Changing a minibinder for B9 domain-containing protein 1

The target is B9 domain-containing protein 1 from Apatococcus, possibly a single domain of it: MDSADCFTVYFTGQLSSVKIPGCKNAYCRYQVLHGEDWERLQGAEHGLTQLARGGRKQELVWNFPLELAYRSTNAHGWPQLIVSVYGFDGWGRDVIRGYGSAYLPTFSGRHKVKMHLFRPQSATTAQAFTGWLWGMQAEYADGAYPGCTEGRELTRTISAGQVNVEMTTMTKDMELYGYSDGAQPVSTRNGPA

The starting binder has 63 residues: SNMTIQDFKKLVTEAAENGKLRSFIRKTMKEQGIPHTEADVDEVVRMMFQMFGLPPSLYKNDN

Here is the predicted structure of the unmutated complex.
Amino acid sequence: MDSADCFTVYFTGQLSSVKIPGCKNAYCRYQVLHGEDWERLQGAEHGLTQLARGGRKQELVWNFPLELAYRSTNAHGWPQLIVSVYGFDGWGRDVIRGYGSAYLPTFSGRHKVKMHLFRPQSATTAQAFTGWLWGMQAEYADGAYPGCTEGRELTRTISAGQVNVEMTTMTKDMELYGYSDGAQPVSTRNGPA
Amino acid sequence: SNMTIQDFKKLVTEAAENGKLRSFIRKTMKEQGIPHTEADVDEVVRMMFQMFGLPPSLYKNDN
């Protein structure tokens, strides 16, 4: 069980934007989770984007950088990006707009990921529960998680939104573990002039 | 000592592996003073599976 039995994965990219019908402003809380055989070498596994407002076609832009590096002995437990998207309503209340989850790309190369957002249909209790869950991290100064649940029944039919994530994955030594390494195609390095 | 979301994911995963996620969620809601119906518990269970990427086979076996 030597260091030669490890592979390394680099993720570099960004939380580019969010698109939610009817939403005029948004920010995102993110968390990256992984299995016990994964060791974080670099990067912040949680954070908050800035508030974005005034987008075109209801697309709100963050361009929030994500840079993470891991070492692992086991492809099981691959890093997973989890997001909660919030926005402020017309009364200034901090309202949950949706949740999303996606595994970070498993193949080398550049990926554009559309992370679909979901909301519980009977959301009052579910939002209270998830508000408690996210409160396990340091909360916002307002601490008014109950305010995030108003209007749940009115939003039962809200269309799903999406978060656009751009991520480049680079792997090292994964082939030593018998995993398919989506090695960066050399042919994409120099396109036709 | 505060529990992290990573720690909570471990508890959820263990409960799901033992077929007890629904019971764990119900207990957690009660401890946190969150009023709920069984339909609410079911929605949160499904949300945990989606959010944490739990194997769907564990959902079928959960009580």
């Amino acid at each position: 069980m030597d260091s030669a039995d490890c592979f390394t994965v680099y993720f570099t990219g960004q939380l580019s934007s969010v698109k939610i019908p009817g939403c005029k402003n948004a920010y995102c809380r993110y968390q990256v989770l992984h299995g016990e055989d994964w060791e974080r070498l670099q990067g912040a596994e949680h954070g908050l984007t800035q508030l974005a407002r005034g987008g075109r076609k209801q697309e709100l832009v963050w361009n929030f950088p994500l840079e993470l590096a891991y070492r692992s002995t086991n492809a099981h437990g691959w890093p997973q990006l989890i997001v909660s998207v919030y926005g402020f309503d017309g009364w200034g209340r901090d309202v949950i707009r949706g949740y999303g989850s996606a595994y970070l790309p498993t193949f080398s190369g550049r990926h554009k990921v559309k992370m679909h957002l979901f909301r519980p249909q009977s959301a009052t209790t579910a939002q209270a529960f998830t508000g408690w869950l996210w409160g396990m991290q340091a909360e916002y100064a307002d601490g008014a998680y109950p305010g995030c649940t108003e209007g749940r029944e009115l939003t039962r039919t809200i269309s799903a939104g999406q978060v656009n994530v751009e991520m480049t994955t680079m792997t090292k030594d994964m082939e030593l573990y018998g995993y398919s390494d989506g090695a960066q195609p050399v042919s994409t390095r120099n396109g036709p002039a | 000592s505060n529990m992290t979301i990573q720690d909570f994911k471990k508890l959820v995963t263990e409960a799901a592996e033992n077929g007890k996620l629904r019971s764990f969620i119900r207990k957690t809601m009660k401890e946190q003073g969150i009023p709920h119906t069984e339909a609410d518990v079911d929605e949160v269970v499904r949300m945990m599976f989606q959010m944490f990427g739990l194997p769907p086979s564990l959902y079928k076996n959960d009580n």

The target's site combines strands carrying L33, Q80, I82, Y99, S101 and F118, a loop through P120, Q121 and S122, and a helical stretch carrying T125, F129, W132, L133 and W134. The binder faces it with three helices. Every structure and outcome here is computed, and none is measured. Each round changes the reference, meaning the best binder so far.

1. What does I5→Q do in the first helix? Predicted binding is improved, and this becomes the reference. Isoleucine lies against target L33, W134 and Q137, whereas glutamine meets Q31 and W134 and hydrogen-bonds to the W134 backbone. That bond may help, but the binder also moves, bringing its I25 and M29 against target W132, so the cause is uncertain.

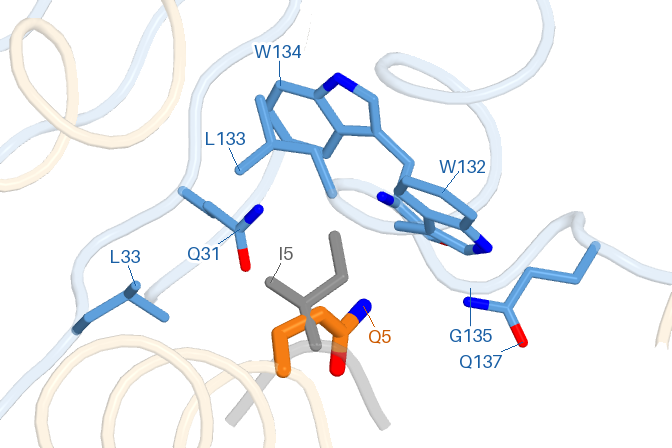
I5→Q near target Q31, L33 and W134, with the old side chain gray, the new one orange and target residues blue. The close-ups each come from a single predicted structure, whose polar contacts are dashed; a bond that most other predictions lack is treated as absent in the text.

2. How does N18→E/T37→D/Q50→H fare? It scores below the reference. Binder positions 18 and 37 make no lasting contact before or after. In the third helix, histidine keeps glutamine's contact with target F118 and adds a backbone hydrogen bond to S101. Meanwhile the binder's I25 and M29 leave target W132, and no single change can be blamed.

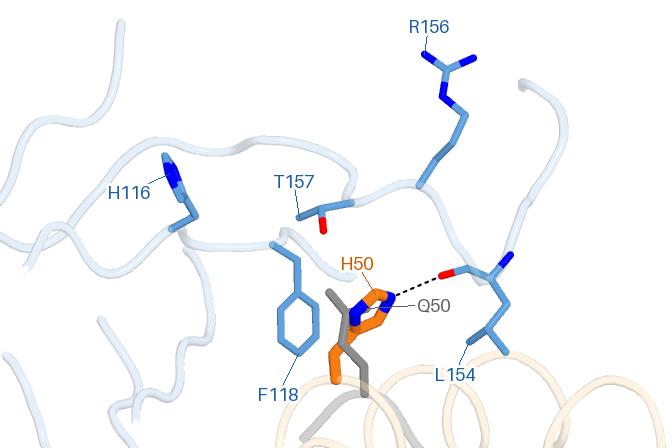
Q50→H beside target H116, F118 and R156.

3. What about Q6→N/I25→P/E43→R, one change in each helix? The model finds this far less likely to bind and cannot place it reliably. In the reference, Q6 bonds to the backbone of target H34, I25 touches target W132, and E43 bonds to target T125 and the Q121 backbone. Shortening the first, putting a helix-breaking proline at the second or reversing the charge of the third could each do harm.

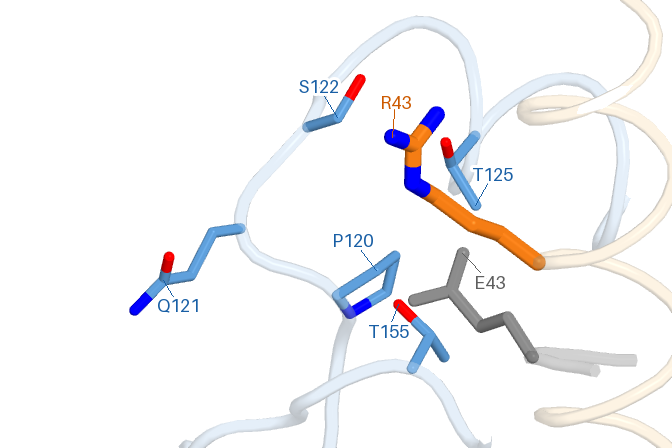
E43→R near target P120, Q121, S122 and T125.

4. Where does K9→Y/I25→L/M48→Y lead? Predicted binding is reduced. Tyrosine at 9 still meets target L33 but lacks lysine's hydrogen bond to Q80. Leucine at 25 keeps the contact with target W132. Where the flexible M48 rests against target F129 and W132, the stiffer tyrosine only grazes F129. Either tyrosine could account for the decline.

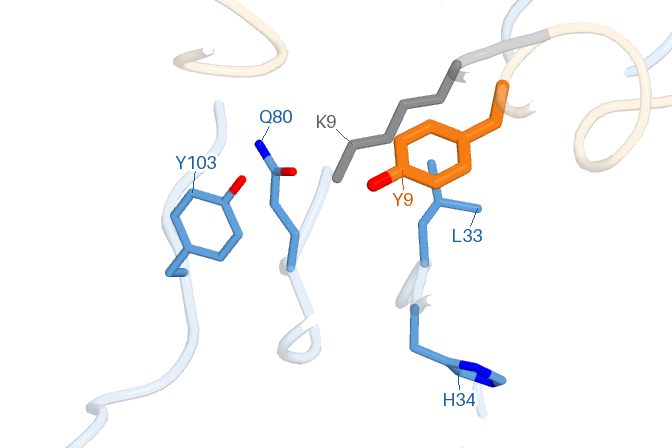
K9→Y beside target L33, H34 and Q80.

5. Suppose the changes are K9→R/D40→E/E43→L? The design scores far below the reference, with no trustworthy placement. All three original side chains make hydrogen bonds: K9 to target Q80, D40 to target S122, and E43 to target Q121 and T125. Longer side chains may miss the first two bonds and leucine cannot make the others, though the effects are not separable.

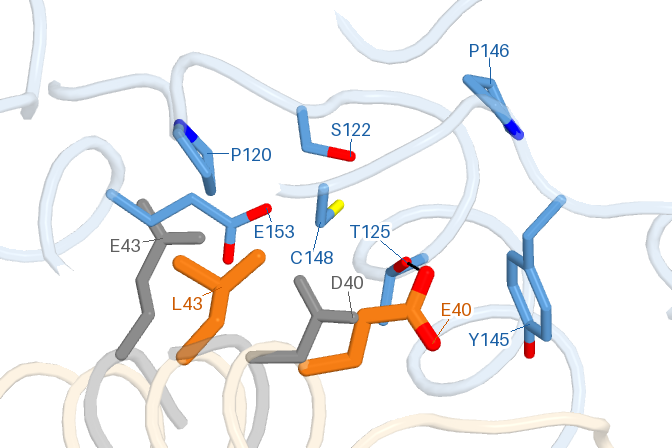
E43→L/D40→E near target P120, S122 and T125.

6. What happens with I25→M alone, in the second helix? Predicted binding is sharply reduced. Isoleucine touches target W132, while methionine meets F129 in a rearranged complex where the binder's E43 loses target T125. The branched side chain may brace the helices better, but the contacts do not clearly explain so large a fall.

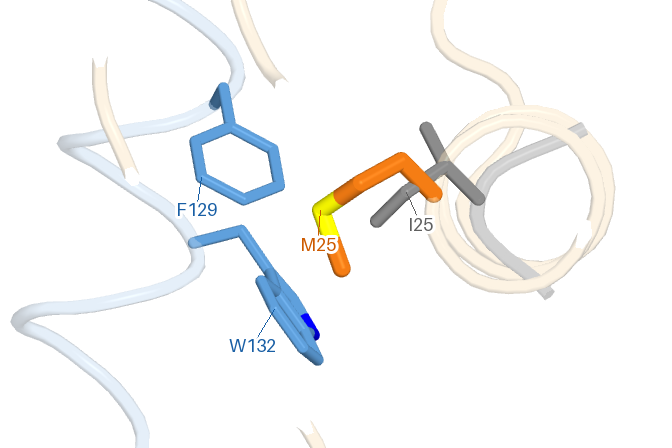
I25→M with target F129 and W132.

7. And P35→H/M51→E? By the model, it is much less likely to bind, and its position is unresolved. P35, in a loop, merely brushes target T124. M51, in the third helix, nestles among target I82, Y99, F118, F129 and L133. Burying a charge among those largely nonpolar groups is the likelier problem, although it is not tested alone.

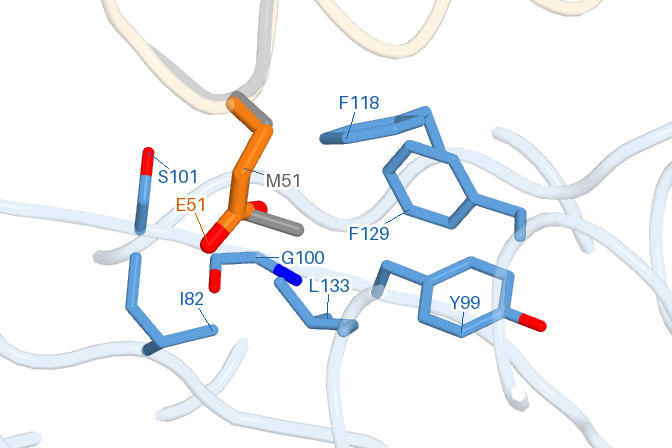
M51→E laid onto the earlier design's pose, among target I82, Y99, F118, F129 and L133.

8. What comes of Q5→I/Q50→H/N61→D? It scores above the reference and replaces it. The restored isoleucine gives up the backbone bond to target W134 but spreads across Q31, L33, L133, W134 and M136. H50 adds target Y99 and a backbone bond to S101 while keeping F118, and position 61 stays off the interface. The binder resettles with its F8, M29 and I34 against target F129. Since glutamine wins in round 1 and H50 belongs to a losing set in round 2, context seems to matter.

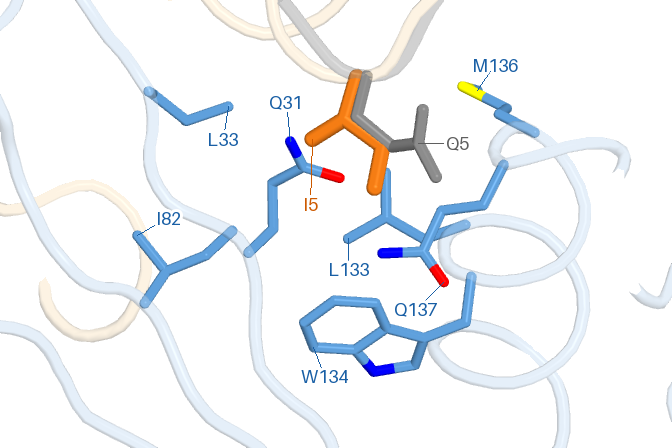
Q5→I among target Q31, L33, L133, W134 and M136.

9. Does M29→L, in the second helix, make a difference? Predicted binding is essentially unchanged, so methionine stays. Leucine has only a glancing contact with target F129, where methionine sits firmly, but the binder's M47 now reaches that ring and may compensate.

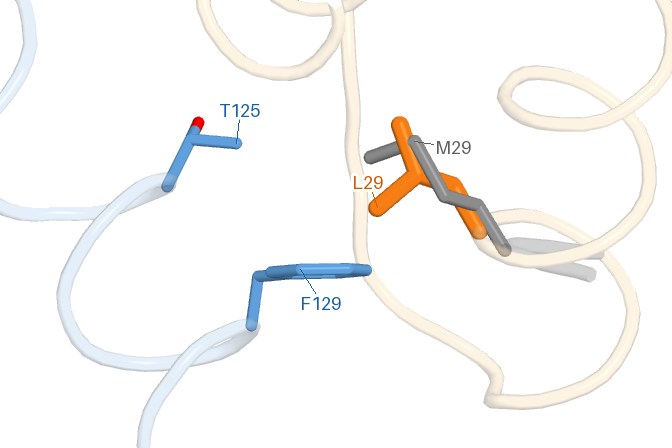
M29→L near target T125 and F129.

10. How about F8→L, in the first helix? This scores far below the reference. Phenylalanine spans target F129, W132, L133 and M136, while leucine retains only W132 and L133. The binder's M29 and I34 also come away from target F129, suggesting that the large ring holds this nonpolar cluster together.

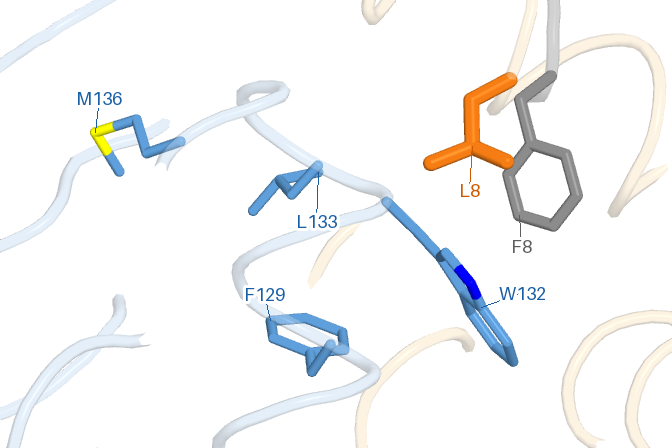
F8→L with target F129, W132, L133 and M136.

11. What follows from D7→E/T37→D? The binder is more likely to bind, by the model, and both changes carry forward. Neither position touches the target consistently, before or after, so contacts do not explain the gain. Glutamate generally suits a helix better than aspartate, and aspartate in a loop can cap a following helix, but these are only possibilities.

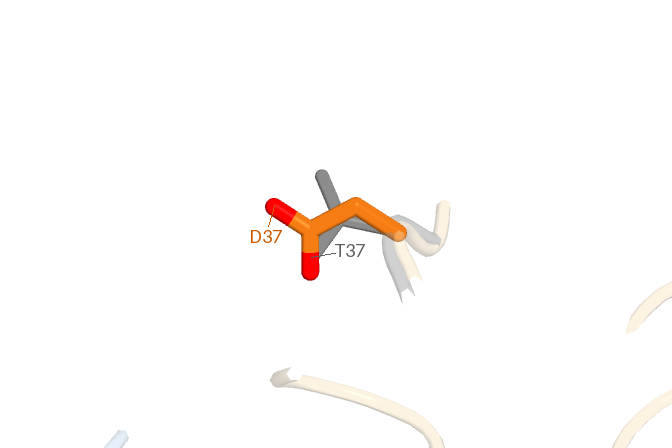
T37→D, with no target residue close enough to be drawn.

12. What does M29→Y bring? Predicted binding is greatly reduced. Tyrosine trades methionine's contact with target F129 for a hydrogen bond to T125. As the binder moves, its F8 loses target F129 and M136, and its Q32 loses a bond to target W132. Given that leucine is tolerated, the bulky, polar-tipped ring probably fits this space poorly.

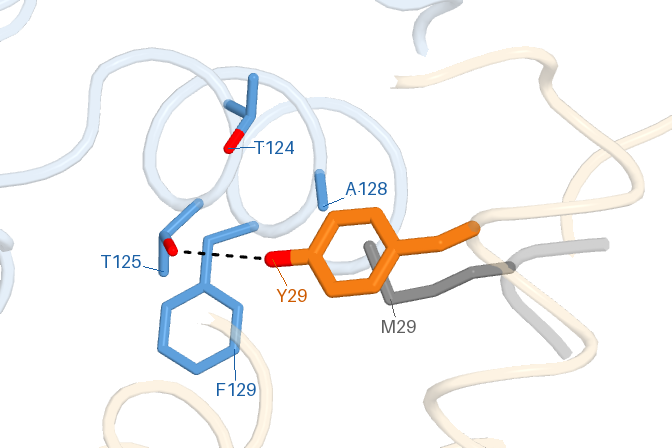
M29→Y near target T125, A128 and F129.

13. What is the effect of F52→P, in the third helix? The model rates it far less likely to bind and finds no dependable arrangement. F52 covers target L33, I82 and L133, and its backbone bonds to Q80. Proline offers much less nonpolar surface and probably distorts that backbone.

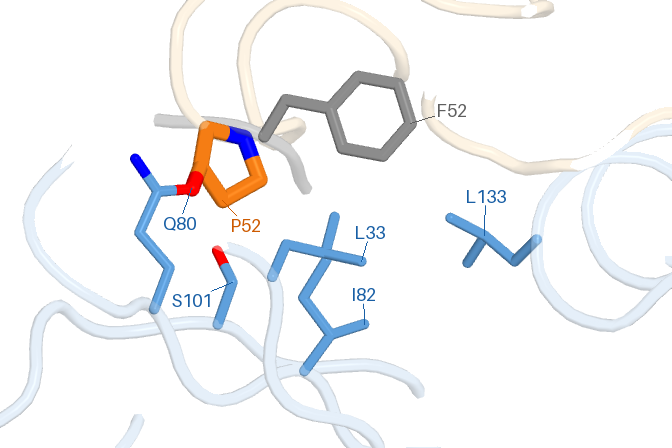
F52→P beside target L33, Q80, I82 and L133.

14. How does the pair F8→L/F52→M do? It scores far below the reference and cannot be placed with confidence. The pair removes two rings that both meet target L133. F8→L is already costly alone, so this says little about methionine at 52.

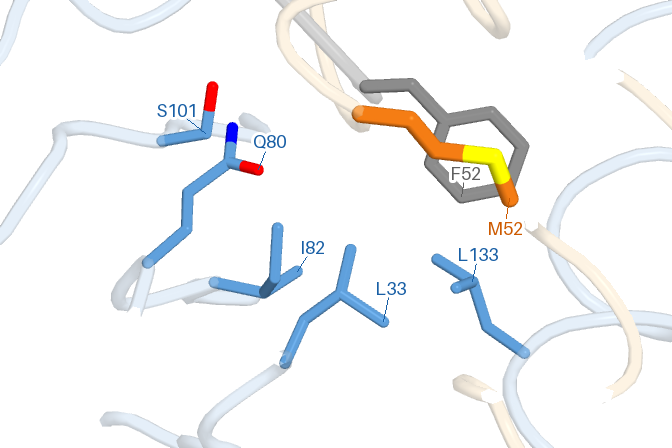
F52→M beside target L33, I82 and L133.

15. What of M48→R, also in the third helix? Predicted binding is steeply reduced, and the complex becomes uncertain. Methionine leans against target F129, and arginine would bring a charge into that nonpolar cluster. Together with the tyrosine in round 4, this suggests a need for a modest, nonpolar side chain.

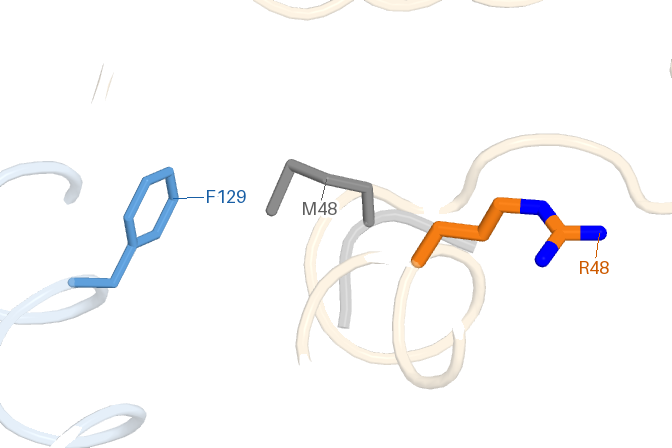
M48→R laid onto the earlier design's pose, next to target F129.

16. Where does T4→E/E43→W/F52→M land? Far below the reference, with no settled binding position. T4, just before the first helix, only skims target M136. E43 bonds to target Y99 and the backbone of Q121 and S122, an arrangement tryptophan is unlikely to reproduce. The F52 ring is gone too, so the blame cannot be assigned.

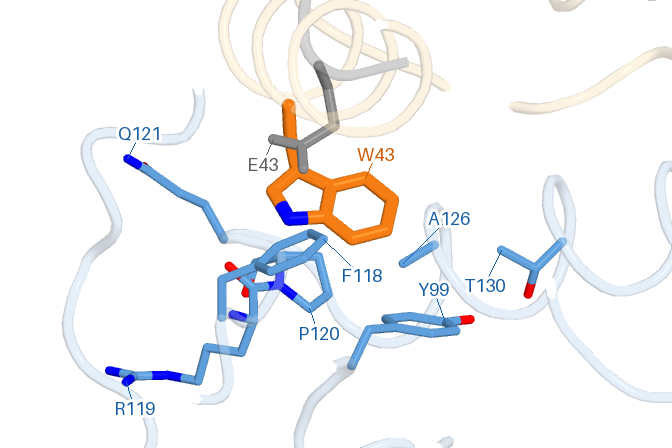
E43→W near target Y99, P120 and Q121.

17. What results from E43→A/R46→Q in the third helix? By the model, it is much less likely to bind. Alanine loses glutamate's hydrogen bonds and hardly reaches target Q121. Glutamine gives up arginine's bond to target Q121 and just brushes R156 and T157. The binder's M51 and F52 also lose target L133, so the polar contacts may help seat the whole helix.

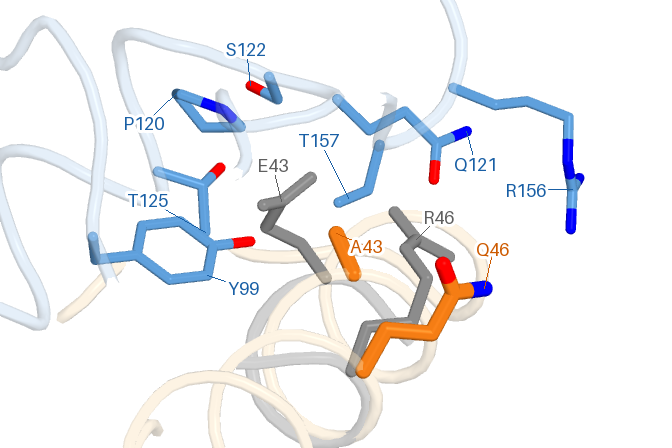
E43→A/R46→Q near target Y99, Q121, S122 and R156.

The best design comes from round 11, differs from the start by D7→E/T37→D/Q50→H/N61→D, and scores far above it with a confidently predicted interface: SNMTIQEFKKLVTEAAENGKLRSFIRKTMKEQGIPHDEADVDEVVRMMFHMFGLPPSLYKDDN

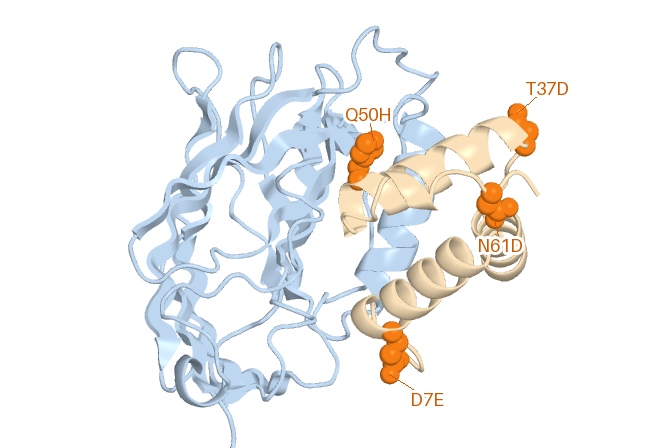
The final complex, with the target pale blue, the binder pale orange and side chains that differ from the start as orange spheres.

What does this target want? The predictions favor nonpolar cover for its L33, I82, F129, W132 and L133. On the binder, that means phenylalanine at 8 and 52, methionine at 48 and 51, and methionine or leucine at 29. Isoleucine is preferred to methionine at 25, while position 5 can take isoleucine or glutamine depending on context.

Around that center, the predictions favor hydrogen-bonding partners: binder K9 for target Q80, binder D40 for target T125, and binder E43 and R46 for the target's Q121 loop. Every design replacing E43 scores far lower, though each has other changes too. Binder H50 fits against target Y99 and F118, without proof of its own benefit. The predictions argue against charges in the nonpolar center, proline in the helices, a smaller side chain at 8 and tyrosine at 29.